The starting design is an 88-residue helical minibinder aimed at the addiction module toxin RelE from Candidatus Saccharibacteria. Its first helix lies across a helical stretch of the target and supplies most of the contacts. All structures and effects on binding described here come from a prediction model's assessment of the interface, and none is measured.

Target sequence: MFTNNYRVLFEDYSERHYIKKFKKDYGNQWLVTRKALVAQLSHIDQLVLNGRTNPPIHRTEDNKEWIVKHEFAVAGRKQSAKSSGNRVILYVNHNERIVRVLLLYHKNHLGKDTNETAIWQNIVKQEFKDLLAVFNL

Starting binder: HDEELEARRQLIEQFIAAVVVSASQIILEEGVEAYDPESDEDVQRLMKKVLKRVKKNFKFDPKLAAKNAPRLKRILKSQAIDLLKAEQ

Backbone model:
Amino acid sequence: MFTNNYRVLFEDYSERHYIKKFKKDYGNQWLVTRKALVAQLSHIDQLVLNGRTNPPIHRTEDNKEWIVKHEFAVAGRKQSAKSSGNRVILYVNHNERIVRVLLLYHKNHLGKDTNETAIWQNIVKQEFKDLLAVFNL
Amino acid sequence: HDEELEARRQLIEQFIAAVVVSASQIILEEGVEAYDPESDEDVQRLMKKVLKRVKKNFKFDPKLAAKNAPRLKRILKSQAIDLLKAEQ
């Protein structure tokens, strides 16, 4: 009753293609990072409301569903979230109180001289077809 | 009566979110090993940093916060300890 926590779910696509890289590169620092990220994302509404993350890139007309790009730092790397290059792409459903982690990457994982936004949007369209009709992508 | 209870509920909900977000950020920046959840000194040090960040980044009704200050302090401590233990 006194909590508005969101359940954070990592999509299998993100686990296979991106999180394996973070596990390999960071070991136990990734484990700490994941737990902290889950804690932050469980309050995604407050992050957006208080300007502690980006405003939604896409939202439904009724404002019940969002796509958000959130920046995060890896534990012990002495980087700010903004300077880290690390991003998560989230689907948020306020009615179900669920956050789906669609993509989790470093910007270099998408190619060094290409449009990051176009790349991740195409991946979302290809891999999460259920979201195409929701957001008219 | 009913308006006061709802305002208190909203304050507590918002404060929990602010504390969890701020504490998790500090733990990421400094490393979980910087704080022993069983050390009162370390917990108090984390609580001080969390509260400073909460006050910087989140806005609360100052009269309602003052009225509920003991409960908010208990929430701050319990959330900080829980996050440190979860990150172990």

Along that first helix, the binder's Ala17, Val20, Val21, Ser24 and Leu28 meet a target surface that includes Thr33, Ala36, Ala39, Gln40, His43, Gln46 and Leu47. The binder's Asn57 and Phe58 lie against the target's Arg52, and its C-terminal tail reaches the target's Lys35. Each trial mutates the best design so far, called the reference, and is compared with it.

## Trial 1: Glu87Pro

Glu87, in the binder's tail, rests against the target's Lys35 and hydrogen-bonds to the backbone of Ala36. Changing it to proline is favored by the calculation, and the variant becomes the reference.

Pro87 touches the target's Leu31, Val32 and Lys35. A few hydrogen bonds elsewhere disappear, while the backbone of binder Asp82 gains one to Lys35. This partly nonpolar patch may prefer an uncharged neighbor to a glutamate.

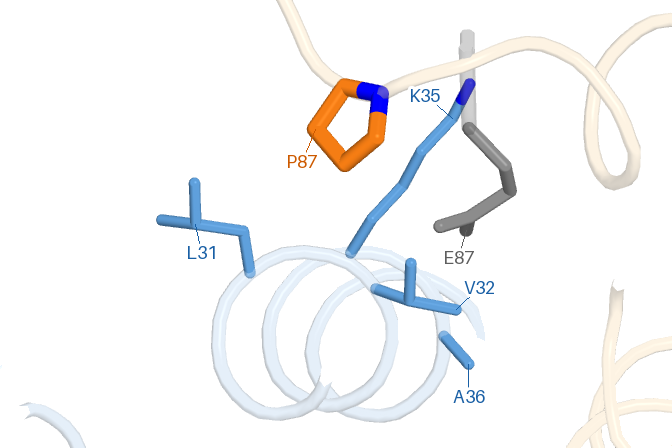
Glu87Pro beside Leu31, Val32, Lys35 and Ala36, with the old side chain in gray, the new one in orange and target residues in blue. Each close-up shows one of several predicted models, with close polar atoms joined by dashes; a bond that most other predictions lack is treated as absent in the text.

## Trial 2: Gln14Lys

Gln14, on the binder's first helix, only grazes the target's Gln46. Lysine here is computed to be favorable and is carried forward.

Lys14 lightly brushes both Gln46 and Asn50. Its longer reach toward these polar side chains may help, though such faint contacts hardly explain the gain.

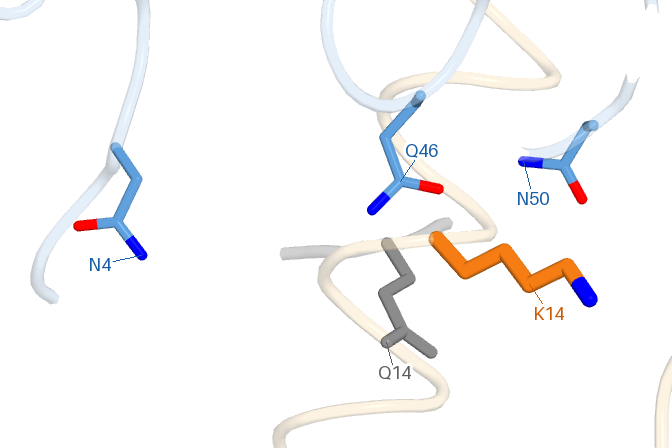
Gln14Lys with the target's Asn4, Gln46 and Asn50.

## Trial 3: Ser24Glu

The binder's Ser24 sits against Ala36 on the target helix and hydrogen-bonds to Gln40. The calculation strongly disfavors glutamate in its place, so the reference stands.

The model can no longer place the binder with confidence. Serine offers a hydrogen bond in very little space, and a longer, charged side chain probably cannot fit between the helices.

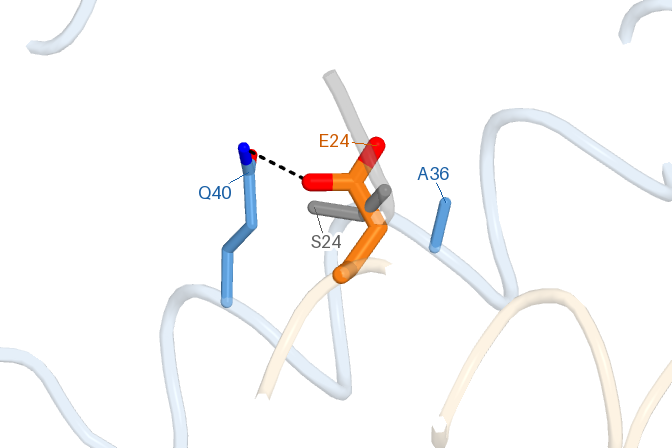
Ser24Glu with the target's Ala36 and Gln40.

## Trial 4: Asp82Tyr/Leu83Gln

Both positions are on the binder's third helix. Asp82 bonds through its backbone to the target's Lys35, and Leu83 is in marginal contact with Lys35 and Ala39. The pair is computed to be highly unfavorable and is dropped.

No reliable binding arrangement emerges. Added bulk at 82 or lost nonpolar character at 83 could be responsible, and this trial cannot separate them.

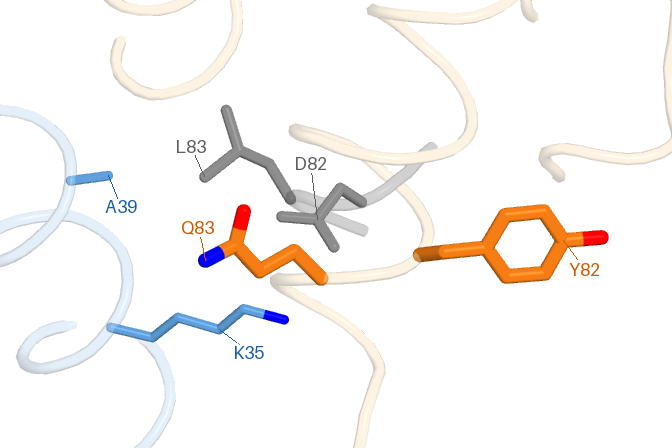
Asp82Tyr/Leu83Gln laid onto the earlier design's pose, near the target's Lys35 and Ala39.

## Trial 5: Gln25Leu/Asp82Glu

Gln25, on the first helix, just reaches the target's Gln40, while Asp82 has its backbone bond to Lys35. Together these mutations are favored by the calculation, giving a new reference.

Leu25 still only skims Gln40, and Glu82 has no lasting contact with the target. Elsewhere, binder Ile16 now meets the target's Phe2. Both new residues are good helix formers, which might steady the binder, but the contacts single out neither.

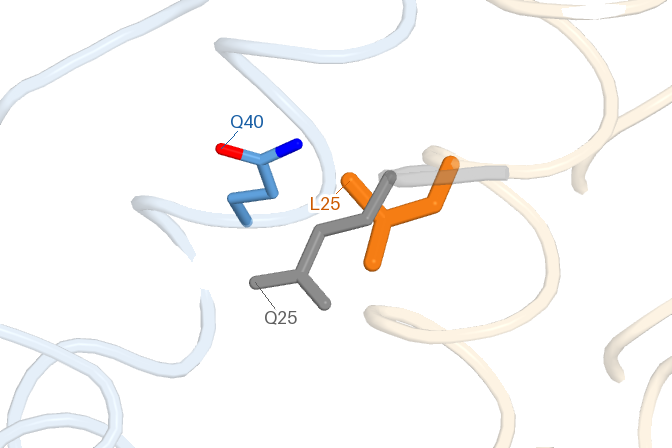
Gln25Leu beside the target's Gln40.

## Trial 6: Leu28Phe/Phe58Leu

The binder's Leu28 nestles among the target's Thr33, Ala36 and Ala75, with a backbone-to-backbone hydrogen bond to Gly76. Phe58, in a binder loop, lies against the target's Asn50 and Arg52. Exchanging the two residue types is heavily disfavored by the calculation, and the reference is unchanged.

The binder's placement becomes uncertain. A ring might crowd the site at 28, or leucine might be a poor substitute for the flat aromatic face beside Arg52.

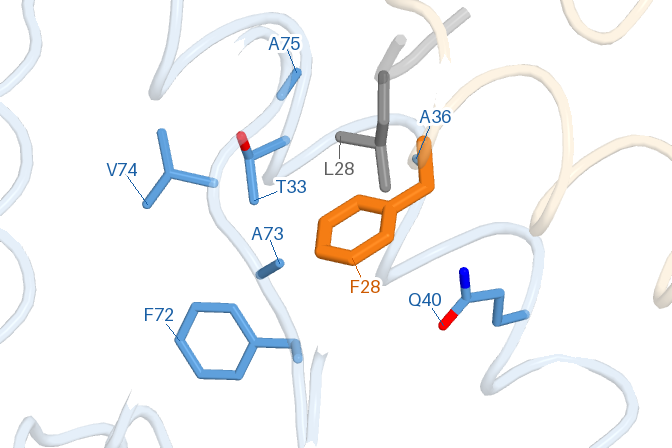
Leu28Phe with the target's Thr33, Ala36, Gln40 and residues Phe72 to Ala75.

## Trial 7: Arg9Ser

Arg9, early in the first helix, now makes only glancing contact with the target's Asn4. Shortening it to serine is computed to be about neutral, so arginine stays.

Ser9 has no steady partner on the target, and the contact between binder Ile16 and target Phe2 is lost. Neither position 9 nor that contact appears to contribute much.

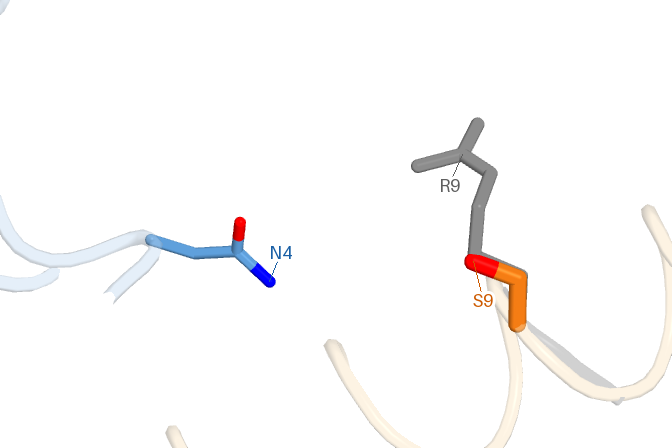
Arg9Ser near the target's Asn4.

## Trial 8: Arg9Lys/Phe58His

This trial alters Arg9, at the fringe near the target's Asn4, together with Phe58, which covers the target's Asn50 and Arg52. The result is computed to be unfavorable and is not kept.

Lys9 makes no lasting contact, and His58 keeps Arg52 but loses Asn50. Also gone are the Ile16 contact and a hydrogen bond that binder Lys14 makes to Asn50 in the current reference. Since position 9 tolerates serine, the smaller, more polar ring at 58 is the likelier cause, although it is not tested alone.

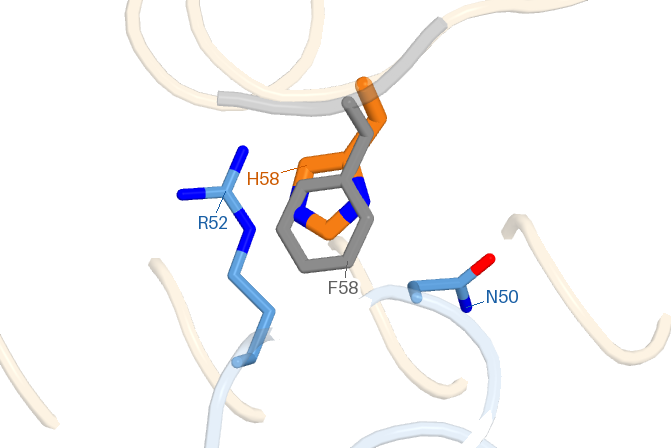
Phe58His with the target's Asn50 and Arg52.

## Trial 9: Lys14Gln/Leu25Gln

Lys14 hydrogen-bonds to the target's Asn50, and Leu25 sits at the edge of Gln40. Returning both to glutamine is disfavored by the calculation, so lysine and leucine remain.

Gln14 merely grazes Gln46, and Gln25 touches Gln40 as lightly as leucine does. The backbone bond from binder Leu28 to target Gly76 is lost, and those to Lys35 are reshuffled. Losing the Asn50 bond plausibly accounts for part of the cost, in line with trial 2.

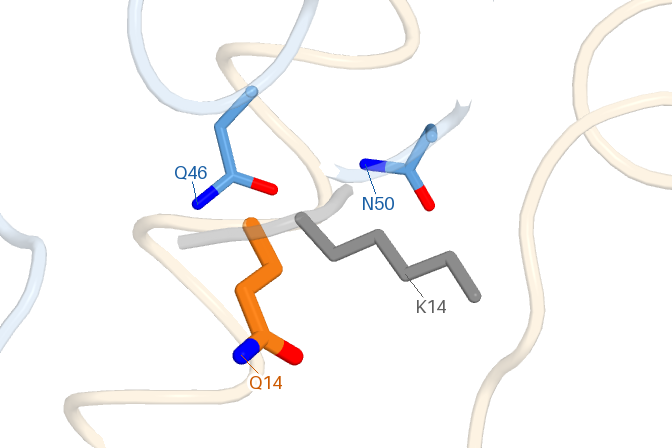
Lys14Gln with the target's Gln46 and Asn50.

## Trial 10: Leu28Phe

Here Leu28, bordered by the target's Thr33, Ala36 and Ala75, is mutated on its own. Phenylalanine is computed to be strongly unfavorable and is discarded.

Phe28 keeps the same neighbors and the backbone bond to Gly76, and only the distant Ile16 contact is lost, so the contacts do not explain the penalty. The rigid ring may simply fit less well than leucine. This mutation alone could account for much of the loss in trial 6.

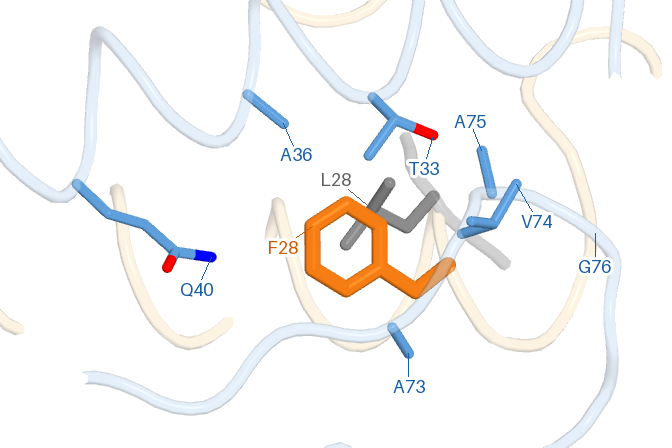
Leu28Phe with the target's Thr33, Ala36, Gln40 and residues Ala73 to Gly76.

## Trial 11: Glu13Asp

In the current reference, Glu13 on the first helix touches the target's Asn4 and hydrogen-bonds to it. The calculation is essentially indifferent to aspartate here, and glutamate is retained.

Asp13 bonds to the target's Thr3 instead. The target's N-terminal loop seems to offer alternative polar partners, so either acid serves.

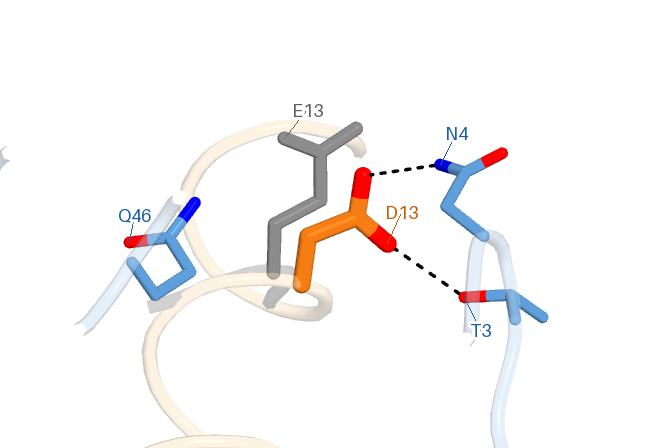
Glu13Asp with the target's Thr3, Asn4 and Gln46.

## Trial 12: Ser24Trp/Leu83Glu

Ser24 fits against the target's Ala36 and bonds to Gln40, while the backbone of Leu83 bonds to Lys35. This combination is strongly disfavored by the calculation and goes no further.

The model finds no trustworthy arrangement for the complex. Tryptophan is probably too large for position 24, echoing trial 3, but a charge at 83 could also do harm.

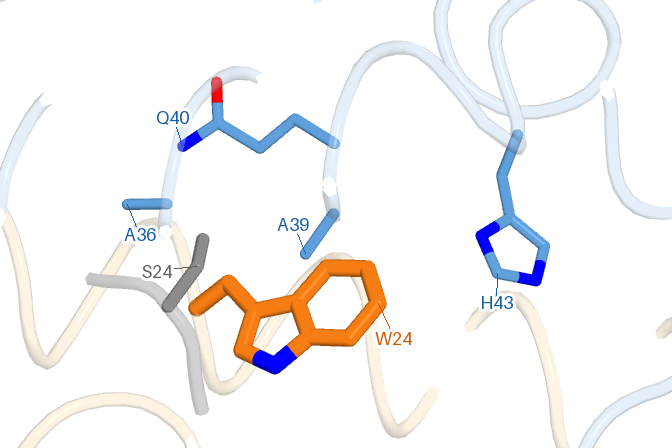
Ser24Trp with the target's Ala36, Ala39, Gln40 and His43.

## Trial 13: Glu82Asp/Leu83Tyr

On the third helix, Glu82 has no steady target contact, and Leu83 has its backbone bond to the target's Lys35. The double mutation is computed to be favorable and becomes the reference.

Asp82 likewise stays clear of the target. Tyr83 keeps the backbone bond, lies against Lys35 and Ala39, and adds a hydrogen bond to the backbone of Ala36. Binder Val21 also gains contact with the target's Gln40. Tyrosine's pairing of a broad ring with a hydroxyl is the likely benefit, though it is not isolated from the change at 82.

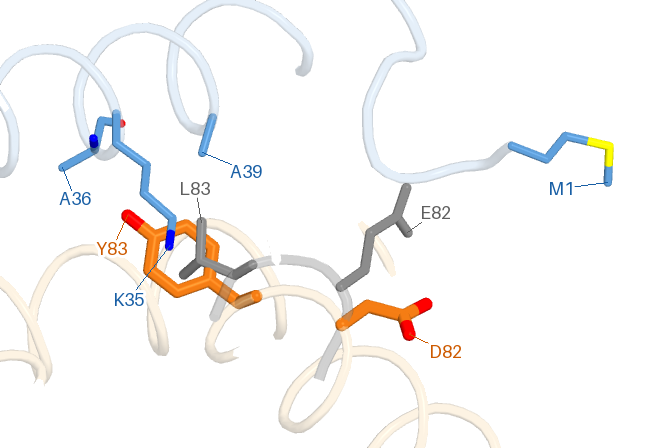
Glu82Asp/Leu83Tyr with the target's Met1, Lys35, Ala36 and Ala39.

## Trial 14: Leu25Gln/Gln79Glu

Leu25 brushes the target's Gln40, and Gln79, on the third helix, brushes the target's Phe2 and Thr3. The calculation disfavors this pair by a wide margin, leaving the reference in place.

The binder shifts on the target. Gln25 now lies against Gln40 and hydrogen-bonds to Arg52, while Glu79 grazes Met1. Meanwhile binder Lys14 loses its bond to Asn50, and Val20 loses contact with Ala39. New hydrogen bonds apparently do not make up for the displacement, which either mutation could be driving.

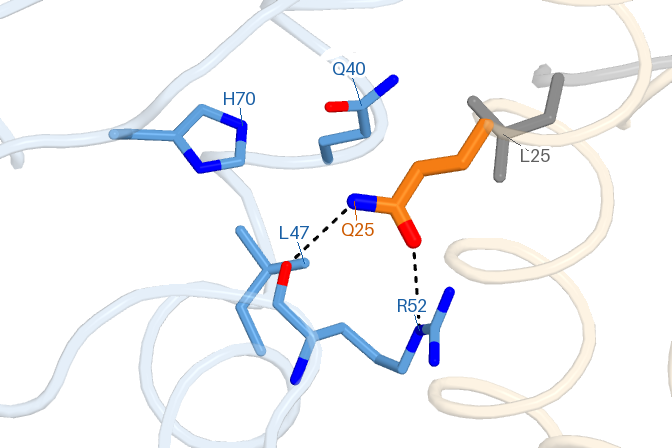
Leu25Gln with the target's Gln40, Leu47, Arg52 and His70.

## Trial 15: Pro87Gln

Pro87 by now has only slight contact with the target's Lys35. Glutamine is computed to make little difference, so proline stays.

Gln87 settles against Lys35, while binder Tyr83 gives up its contacts with that lysine, perhaps an even trade. This suggests that the gain in trial 1 owes more to removing glutamate than to proline itself, although the surrounding design has since changed.

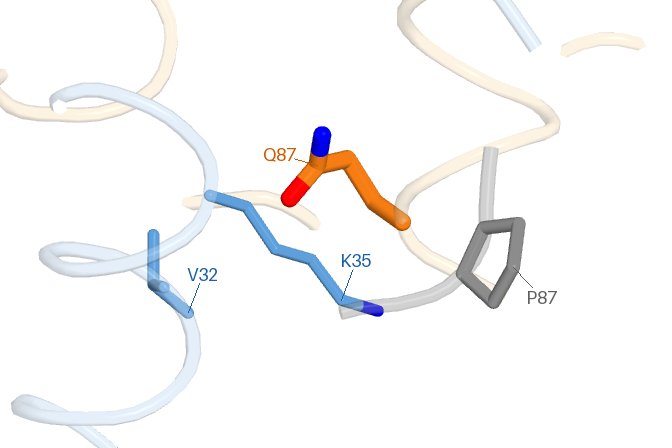
Pro87Gln near the target's Val32 and Lys35, with the old binder laid onto the new pose.

## Trial 16: Lys14Leu/Tyr83Phe

Lys14 bonds to the target's Asn50. Tyr83 lies against Lys35 and Ala39, with hydrogen bonds to Lys35 and the backbone of Ala36. Making both side chains nonpolar is computed to be very unfavorable, and the variant is set aside.

The binder moves, leaving Leu14 against the target's His43 and Phe83 against only Lys35. Polar anchors at two widely separated points are removed at once, which probably lets the binder slip, but their shares are unknown.

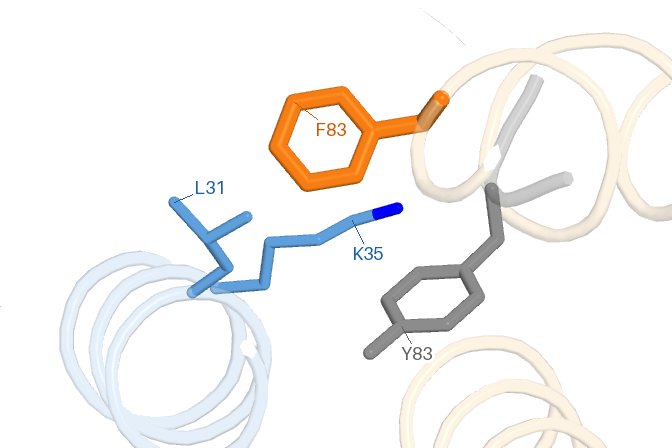
Tyr83Phe near the target's Leu31 and Lys35, with the old binder laid onto the new pose.

## Trial 17: Val20Lys

Val20, midway along the first helix, sits against the target's Ala39 and His43. Lysine is sharply disfavored by the calculation, and valine is kept.

Lys20 still touches His43 but loses Ala39. A long, charged side chain is probably ill suited to a central spot that valine fills compactly.

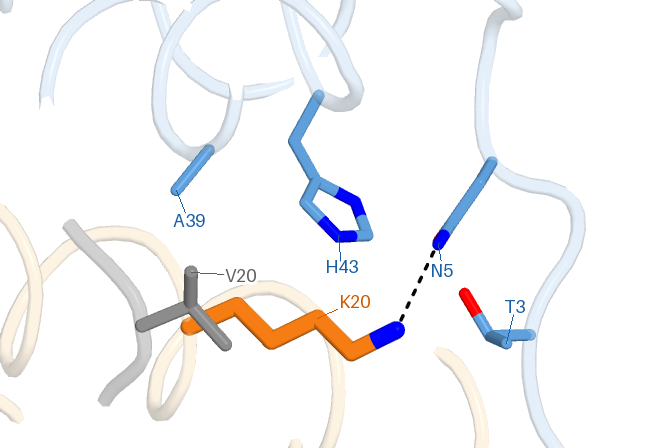
Val20Lys with the target's Thr3, Asn5, Ala39 and His43.

## The resulting design

The best design overall comes from trial 13 and differs from the start by Gln14Lys/Gln25Leu/Leu83Tyr/Glu87Pro, with position 82 back at aspartate. The calculation strongly favors it over the starting design and models its interface with confidence.

Final binder: HDEELEARRQLIEKFIAAVVVSASLIILEEGVEAYDPESDEDVQRLMKKVLKRVKKNFKFDPKLAAKNAPRLKRILKSQAIDYLKAPQ

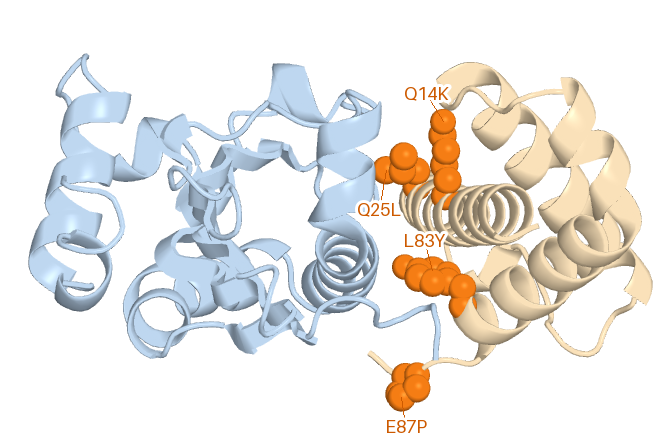
The final complex, with the target in pale blue, the binder in pale orange and side chains that differ from the start as orange spheres.

## What this target wants

The predictions favor compact side chains where the binder's first helix crosses the target: valine at 20 against Ala39 and His43, serine at 24 against Ala36 and Gln40, and leucine at 28 near Thr33 and Ala75. Binder Ala17 and Val21 complete this face but are never varied.

Around that core, they favor lysine at 14 to reach the target's Asn50, and tyrosine at 83 to cover Lys35 and Ala39 while bonding to the Ala36 backbone. Phenylalanine at 58, beside Asn57 at the target's Arg52, and leucine at 25 also look worth keeping, though the evidence for 25, 58 and 83 comes from paired mutations. Positions 9 and 13 tolerate the single changes tried, and 87 accepts either uncharged residue tested.

The clearest things to avoid, according to the predictions, are long charged side chains at 20 or 24, a phenylalanine ring at 28, and removing the polar groups at 14 and 83 together.